Client: A methionine lies within the binding site of my target, a lipase-family alpha/beta hydrolase from Actinomycetes.

The target: MSTEVDRLLAATGAAKVDIISHSMGGLSSRYYLKNLGGTSKVDAWVSLGGPNHGTDSADSCFDTSCTEMRIGSSFLAALNSGDETPGSPSYATWRSPCDTVIKPDTSVSLSGAANTQTACLSHTGLLADATVYARTRDTINH

My starting minibinder: QHFFSEIIIFIPRYPDGRVEVHIIVRTSDGRSSSVTAIVRPSESSVDVEVTDSRGRRWRFRFEYDYRRPGGDVVYVRLLQ

Predicted starting complex, target first:
Amino acid sequence: MSTEVDRLLAATGAAKVDIISHSMGGLSSRYYLKNLGGTSKVDAWVSLGGPNHGTDSADSCFDTSCTEMRIGSSFLAALNSGDETPGSPSYATWRSPCDTVIKPDTSVSLSGAANTQTACLSHTGLLADATVYARTRDTINH
Amino acid sequence: QHFFSEIIIFIPRYPDGRVEVHIIVRTSDGRSSSVTAIVRPSESSVDVEVTDSRGRRWRFRFEYDYRRPGGDVVYVRLLQ
């Protein structure tokens, strides 16, 4: 994560990047922000259906990332300790009450973020929804 | 589904208004695929496709909307 951001900033001459993530991508980008100095390099951060406080759906998956996404995992306990939205980035989350992958869907919300509940959308529908798309655009262009 | 996919999109901006979009799609087993695209102010949109390690195709459209108050914007949506 940090190597990719540093490379992009060097190549573009930009001071900061915006990050949009779906699902578990929110966790890896949060790790970057909290532990790898990412708060100085990210302007807007948006999580679409991220298992920020875990998901019951991870219980049936045995990959390393699934272990990390289990409710009550040591990875999440460390990641969520202290300030969930550190530094100067603008944080936004989007959750759907009909998301069958992130259970409970309230797992997505972060203290200090702009947290929004959508209409009844599927997990992948969060990426395609016109309202989410337009509001995410506004977050990026603040 | 027992297998999760991660999508991370980075949007740095060049001083001349070009926007670089870098998409990483990572599966829960840690394997990743990536693609980079540049959206220019003279273009209305660009479509990109990335295939994850499980063969699933992810198609995105990045739209350059220079009609917005306050200047040019770029935004992204999933194409199905």

Consultant: That is target M24, touched by binder E6 and S28. The binder's first strand pairs with the target strand spanning D18 to H22. All structures here are computed, and every binding effect reflects a model's assessment of the interface, not a measurement.

Client: What does Y75E do in the binder's sixth strand?

Consultant: Predicted binding is essentially unchanged. Glutamate still touches target Y133 but leaves R137, suggesting the ring is dispensable. The parent sequence stays.

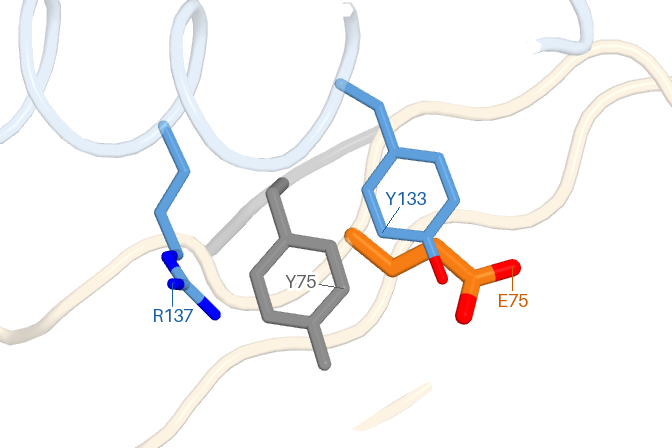
This close-up of Y75E shows the old side chain in gray, the new in orange, and target Y133 and R137 in blue. The close-ups each come from a single predicted structure, whose polar contacts are dashed; the text counts only contacts that most of the models share.

Client: And E6K with H22F, in the first and second strands?

Consultant: That candidate is a large predicted loss, and is dropped. Binder E6 and H22 hydrogen-bond to target S28 and E4 respectively. With the charge reversed and the polar ring replaced, the model cannot place the binder reliably. Either mutation could be responsible.

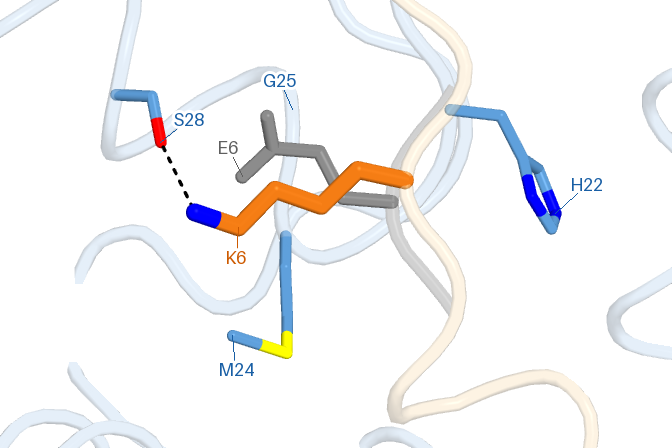
E6K appears with target H22, M24, G25 and S28.

Client: What about second-strand E20W with sixth-strand V76S?

Consultant: They score level with the parent sequence, which stands. Tryptophan covers target L8, A11 and T12, where glutamate only grazes T12, and serine meets target Y133. Lost contacts elsewhere may offset this.

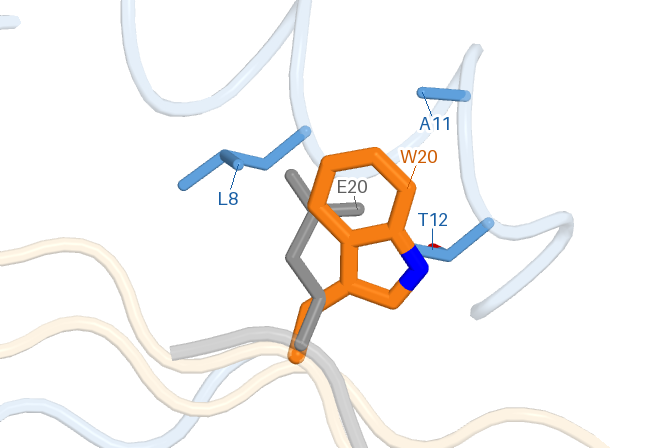
E20W appears with target L8, A11 and T12.

Client: How does first-strand P12T fare with Y75S?

Consultant: The pair is predicted to improve binding and becomes the parent sequence. Threonine keeps proline's contact with target T12 and adds V17, while serine hydrogen-bonds to target Y133 and still touches R137. Threonine generally suits strands better than proline, but neither mutation is isolated.

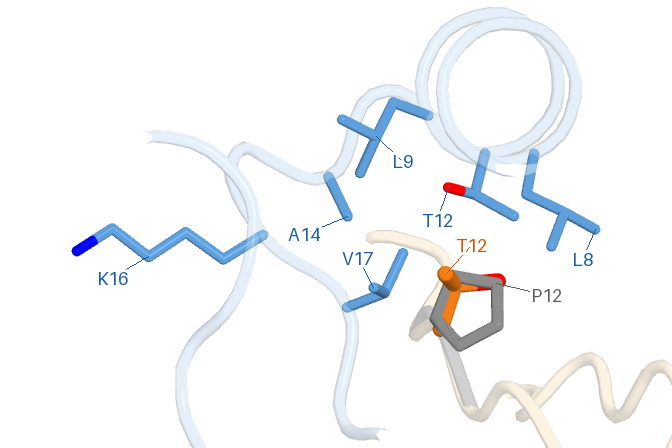
P12T appears with target L8, L9, T12, A14, K16 and V17.

Client: And I9Y with I11E, in the pairing strand?

Consultant: This is a far poorer predicted binder, so it is discarded. Both positions keep their backbone bonds, and glutamate gains a salt bridge to target R137. However, it sits near the like-charged target D18, which loses its salt bridge with binder R13. Repulsion is plausible, though tyrosine may contribute.

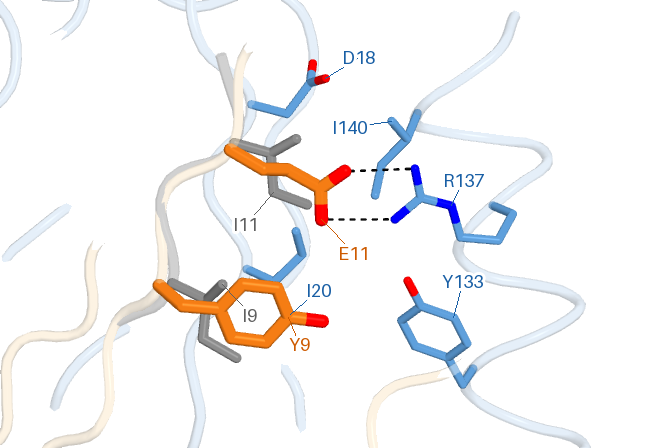
I11E and I9Y appear with target D18, I20, Y133, R137 and I140.

Client: What of first-strand Y14W with the loop mutation S28L?

Consultant: Predicted binding holds steady, and neither is kept. Tryptophan adds target A11 to its T12 contact. Leucine trades serine's hydrogen bond to target D63 for contact with C66, perhaps an even exchange.

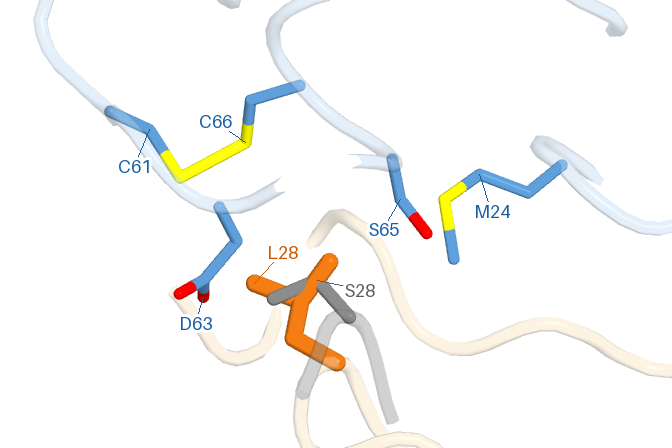
S28L appears with target M24, C61, D63, S65 and C66.

Client: And S75G with R77L in the sixth strand?

Consultant: The score shows no real difference, so the parent sequence remains. Glycine gives up the hydrogen bond to target Y133, while position 77 shifts from Y133 to target L127 and A128, pairing backbones with L127. This strand seems adaptable.

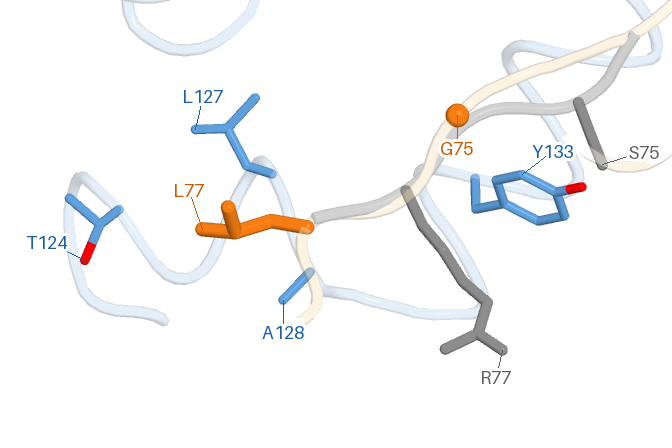
R77L and S75G appear with target T124, L127, A128 and Y133, with the old binder laid onto the new pose.

Client: What about V73T, in the preceding loop, with R77W?

Consultant: They are neutral by the score and left out. Threonine touches target N141 as valine does. Tryptophan keeps target Y133, adding a backbone hydrogen bond there and contact with A130, without evident benefit.

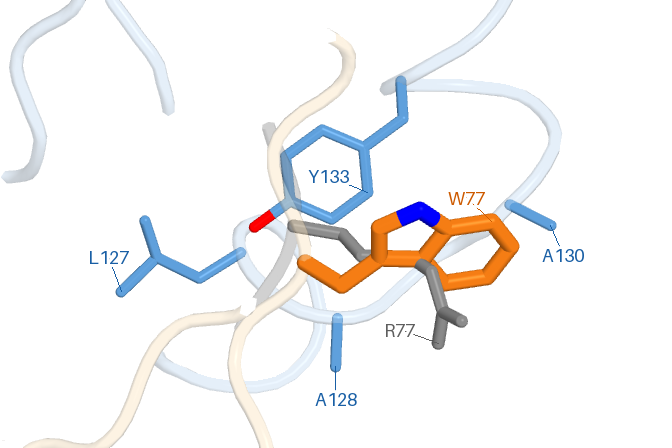
R77W appears with target L127, A128, A130 and Y133.

Client: How about first-strand S5W with S28Y?

Consultant: The candidate ties with the parent sequence in the prediction and is not adopted. Position 5, previously in faint contact, gains backbone bonds to target S23 and M24. Tyrosine loses serine's contact with M24 and bond to D63, so the effects may cancel.

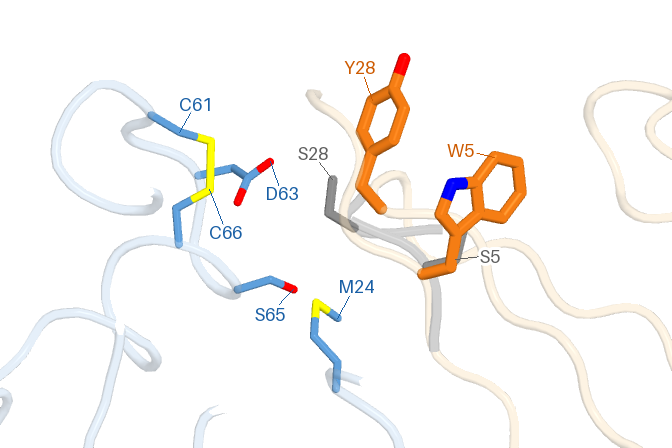
S5W and S28Y appear with target M24, C61, D63, S65 and C66.

Client: And F10Y with R13K, both in the first strand?

Consultant: Predicted binding hardly moves, and the parent sequence stays. Tyrosine retains target V5, L8 and I19, exchanging M1 for E4. Lysine loses arginine's salt bridge to target D18, which therefore looks nonessential.

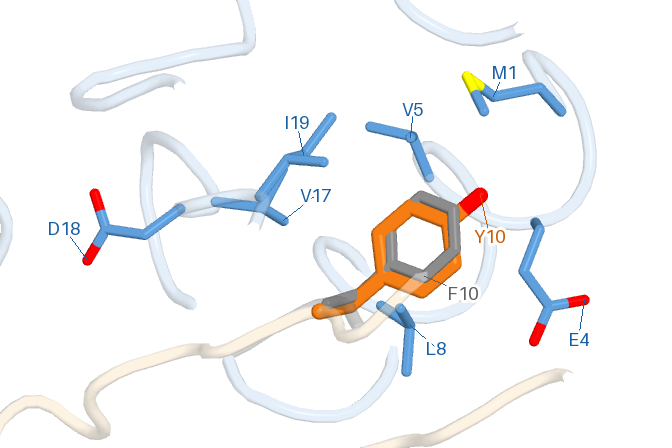
F10Y appears with target M1, E4, V5, L8, V17, D18 and I19.

Client: What does H22N do alongside sixth-strand V74F?

Consultant: There is no clear predicted change, so neither carries forward. Asparagine replaces histidine's contact with target L8 with a hydrogen bond to E4, suiting that acidic neighbor. Phenylalanine only brushes the target.

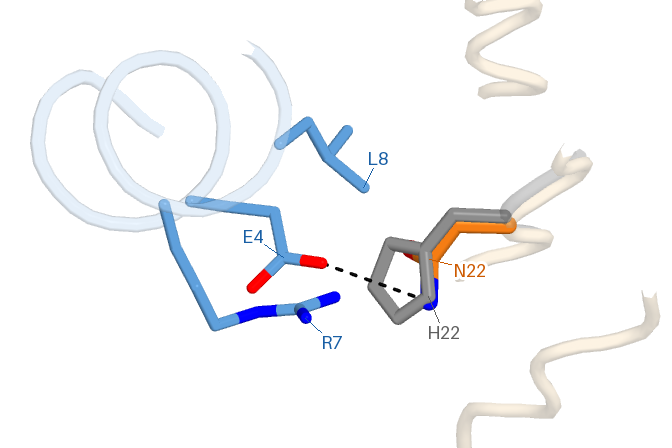
H22N appears with target E4, R7 and L8.

Client: And E6D with I11E?

Consultant: They are predicted to impair binding and are rejected. The shorter aspartate bonds to the backbone of target G25 instead of reaching S28, and glutamate again lies near target D18. Both candidates carrying I11E lose ground, suggesting repulsion, though it never appears alone.

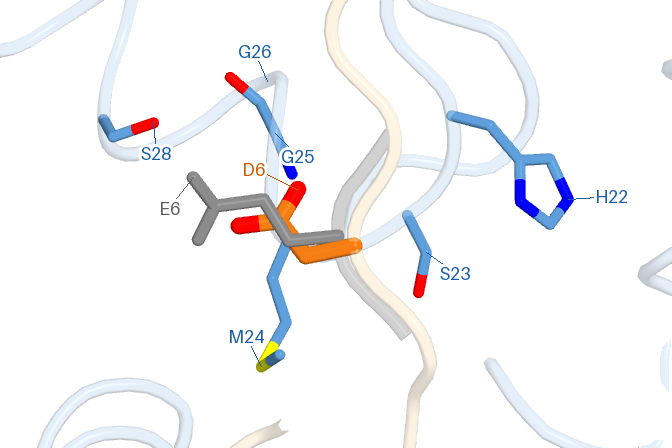
E6D appears with target H22, S23, M24, G25, G26 and S28.

Client: What about first-strand I8L with V73R?

Consultant: This candidate is superior by the score and becomes the parent sequence. Leucine touches target M1 and G25 like isoleucine, and arginine touches target N141 like valine. Binder T12 and R13 gain hydrogen bonds to target T12 and N141 respectively, but the mutated residues' own contacts do not explain the gain.

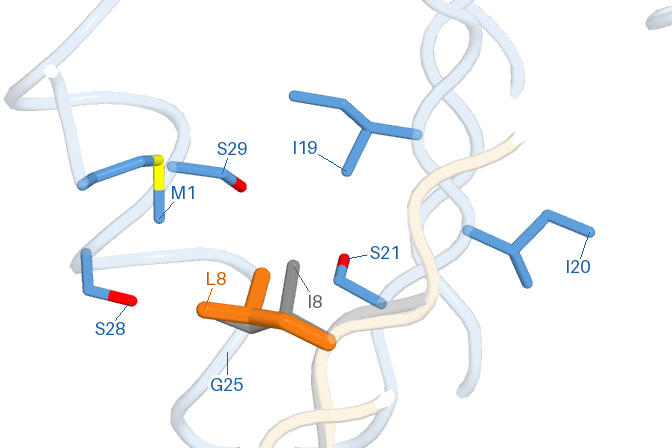
I8L appears with target M1, I19, I20, S21, G25, S28 and S29.

Client: And first-strand I7V with V76Y?

Consultant: That pair is predicted to bind more weakly and is set aside. Valine keeps the backbone bond to target H22 but no longer rests against it. Tyrosine contacts target I20, L127, Y133 and T136, where valine makes little contact, while binder I9 loses its packing on I20. The ring may crowd that strand.

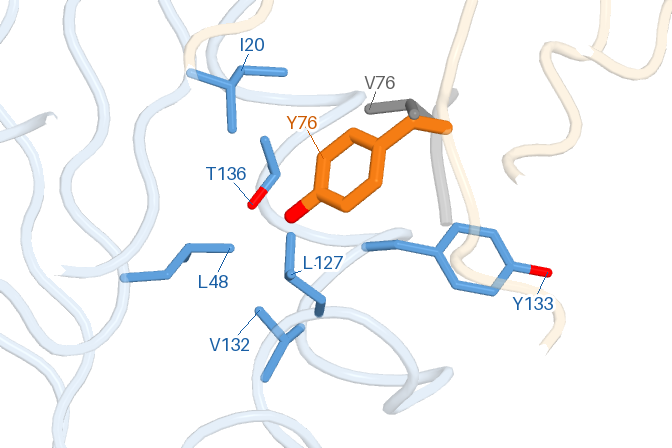
V76Y appears with target I20, L48, L127, V132, Y133 and T136.

Client: How does fifth-strand R56N fare with R77I?

Consultant: It is inferior by the score, so the parent sequence holds. Position 56 loses a marginal contact with target T124. Isoleucine touches target A128 and Y133 but lacks arginine's hydrogen bond to Y133. Earlier candidates tolerate leucine and tryptophan there, so the cause is unclear.

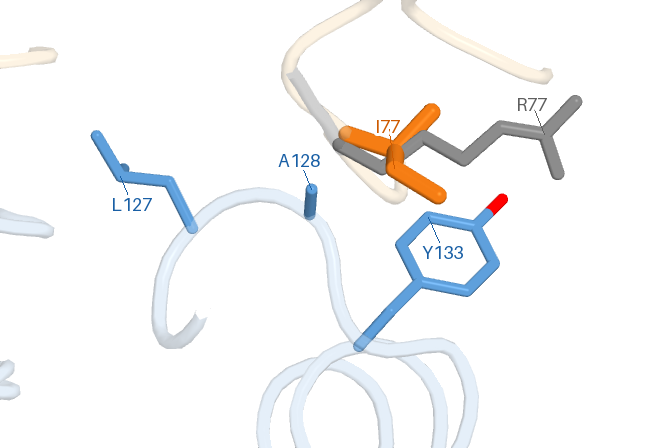
R77I appears with target L127, A128 and Y133.

Client: What about R73A alone?

Consultant: Predicted binding is about the same, and arginine stays. Alanine still touches target N141, so the long charged side chain seems unnecessary. That hints that I8L matters more in the earlier pair.

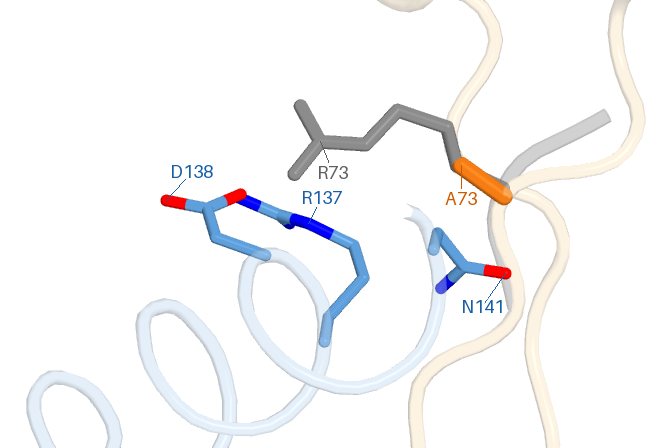
R73A appears with target R137, D138 and N141.

Client: And S5I alone?

Consultant: It is a predicted gain and is carried forward. Isoleucine keeps the backbone bond to target S23 and adds one to M24. Its preference for strands may extend the pairing. The S5W candidate makes the same bonds without gaining, possibly because of S28Y.

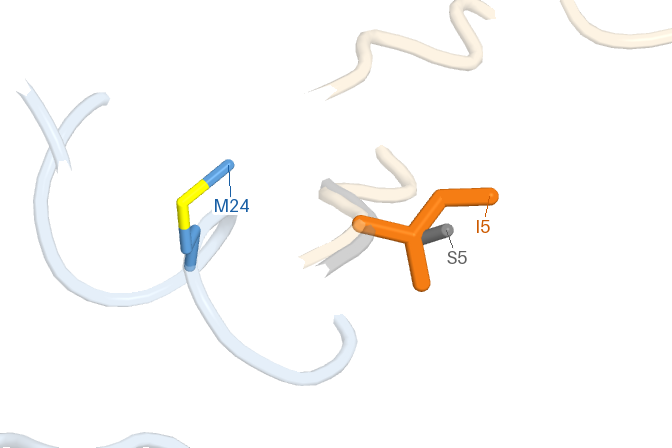
S5I appears with target M24.

Client: Which design is best overall?

Consultant: The one combining S5I, I8L, P12T, V73R and Y75S. It is predicted to bind far more tightly than the start, with a confidently modelled interface.

Its sequence: QHFFIEILIFITRYPDGRVEVHIIVRTSDGRSSSVTAIVRPSESSVDVEVTDSRGRRWRFRFEYDYRRPGGDRVSVRLLQ

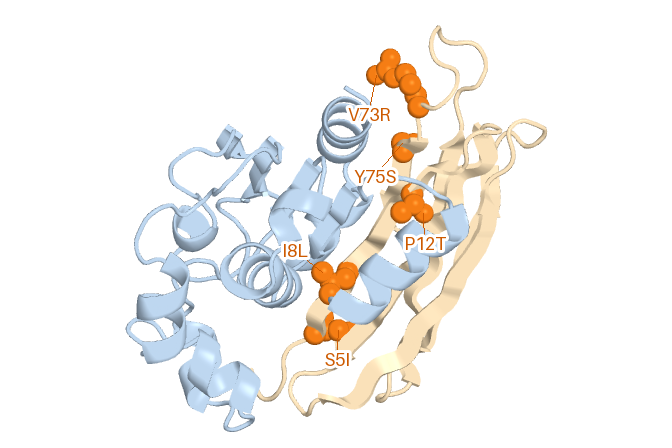
The final complex shows the target in pale blue, the binder in pale orange, and side chains differing from the start as orange spheres.

Client: So what does this target want?

Consultant: The predictions favor a binder strand whose positions 5, 7, 9 and 11 pair backbones with target M24, H22, I20 and D18, with isoleucine at all four. Binder L8 and F10 supply hydrophobic contact with the target's first helix and adjoining strand, and T12 meets target T12 and V17. Binder F4 nestles among target M24, C66, M69 and V101, and L78 pairs with target L127, though no candidate varies those two.

The predictions also favor keeping glutamate at binder position 6 to reach target S28, and a polar residue at 22 near target E4. Positions 28, 73 and 75 tolerate variety. On the evidence of paired mutations, avoid an acid at 11, lysine or aspartate at 6, and bulky rings at 9 or 76. Extra contact from a larger side chain does not reliably improve predicted binding.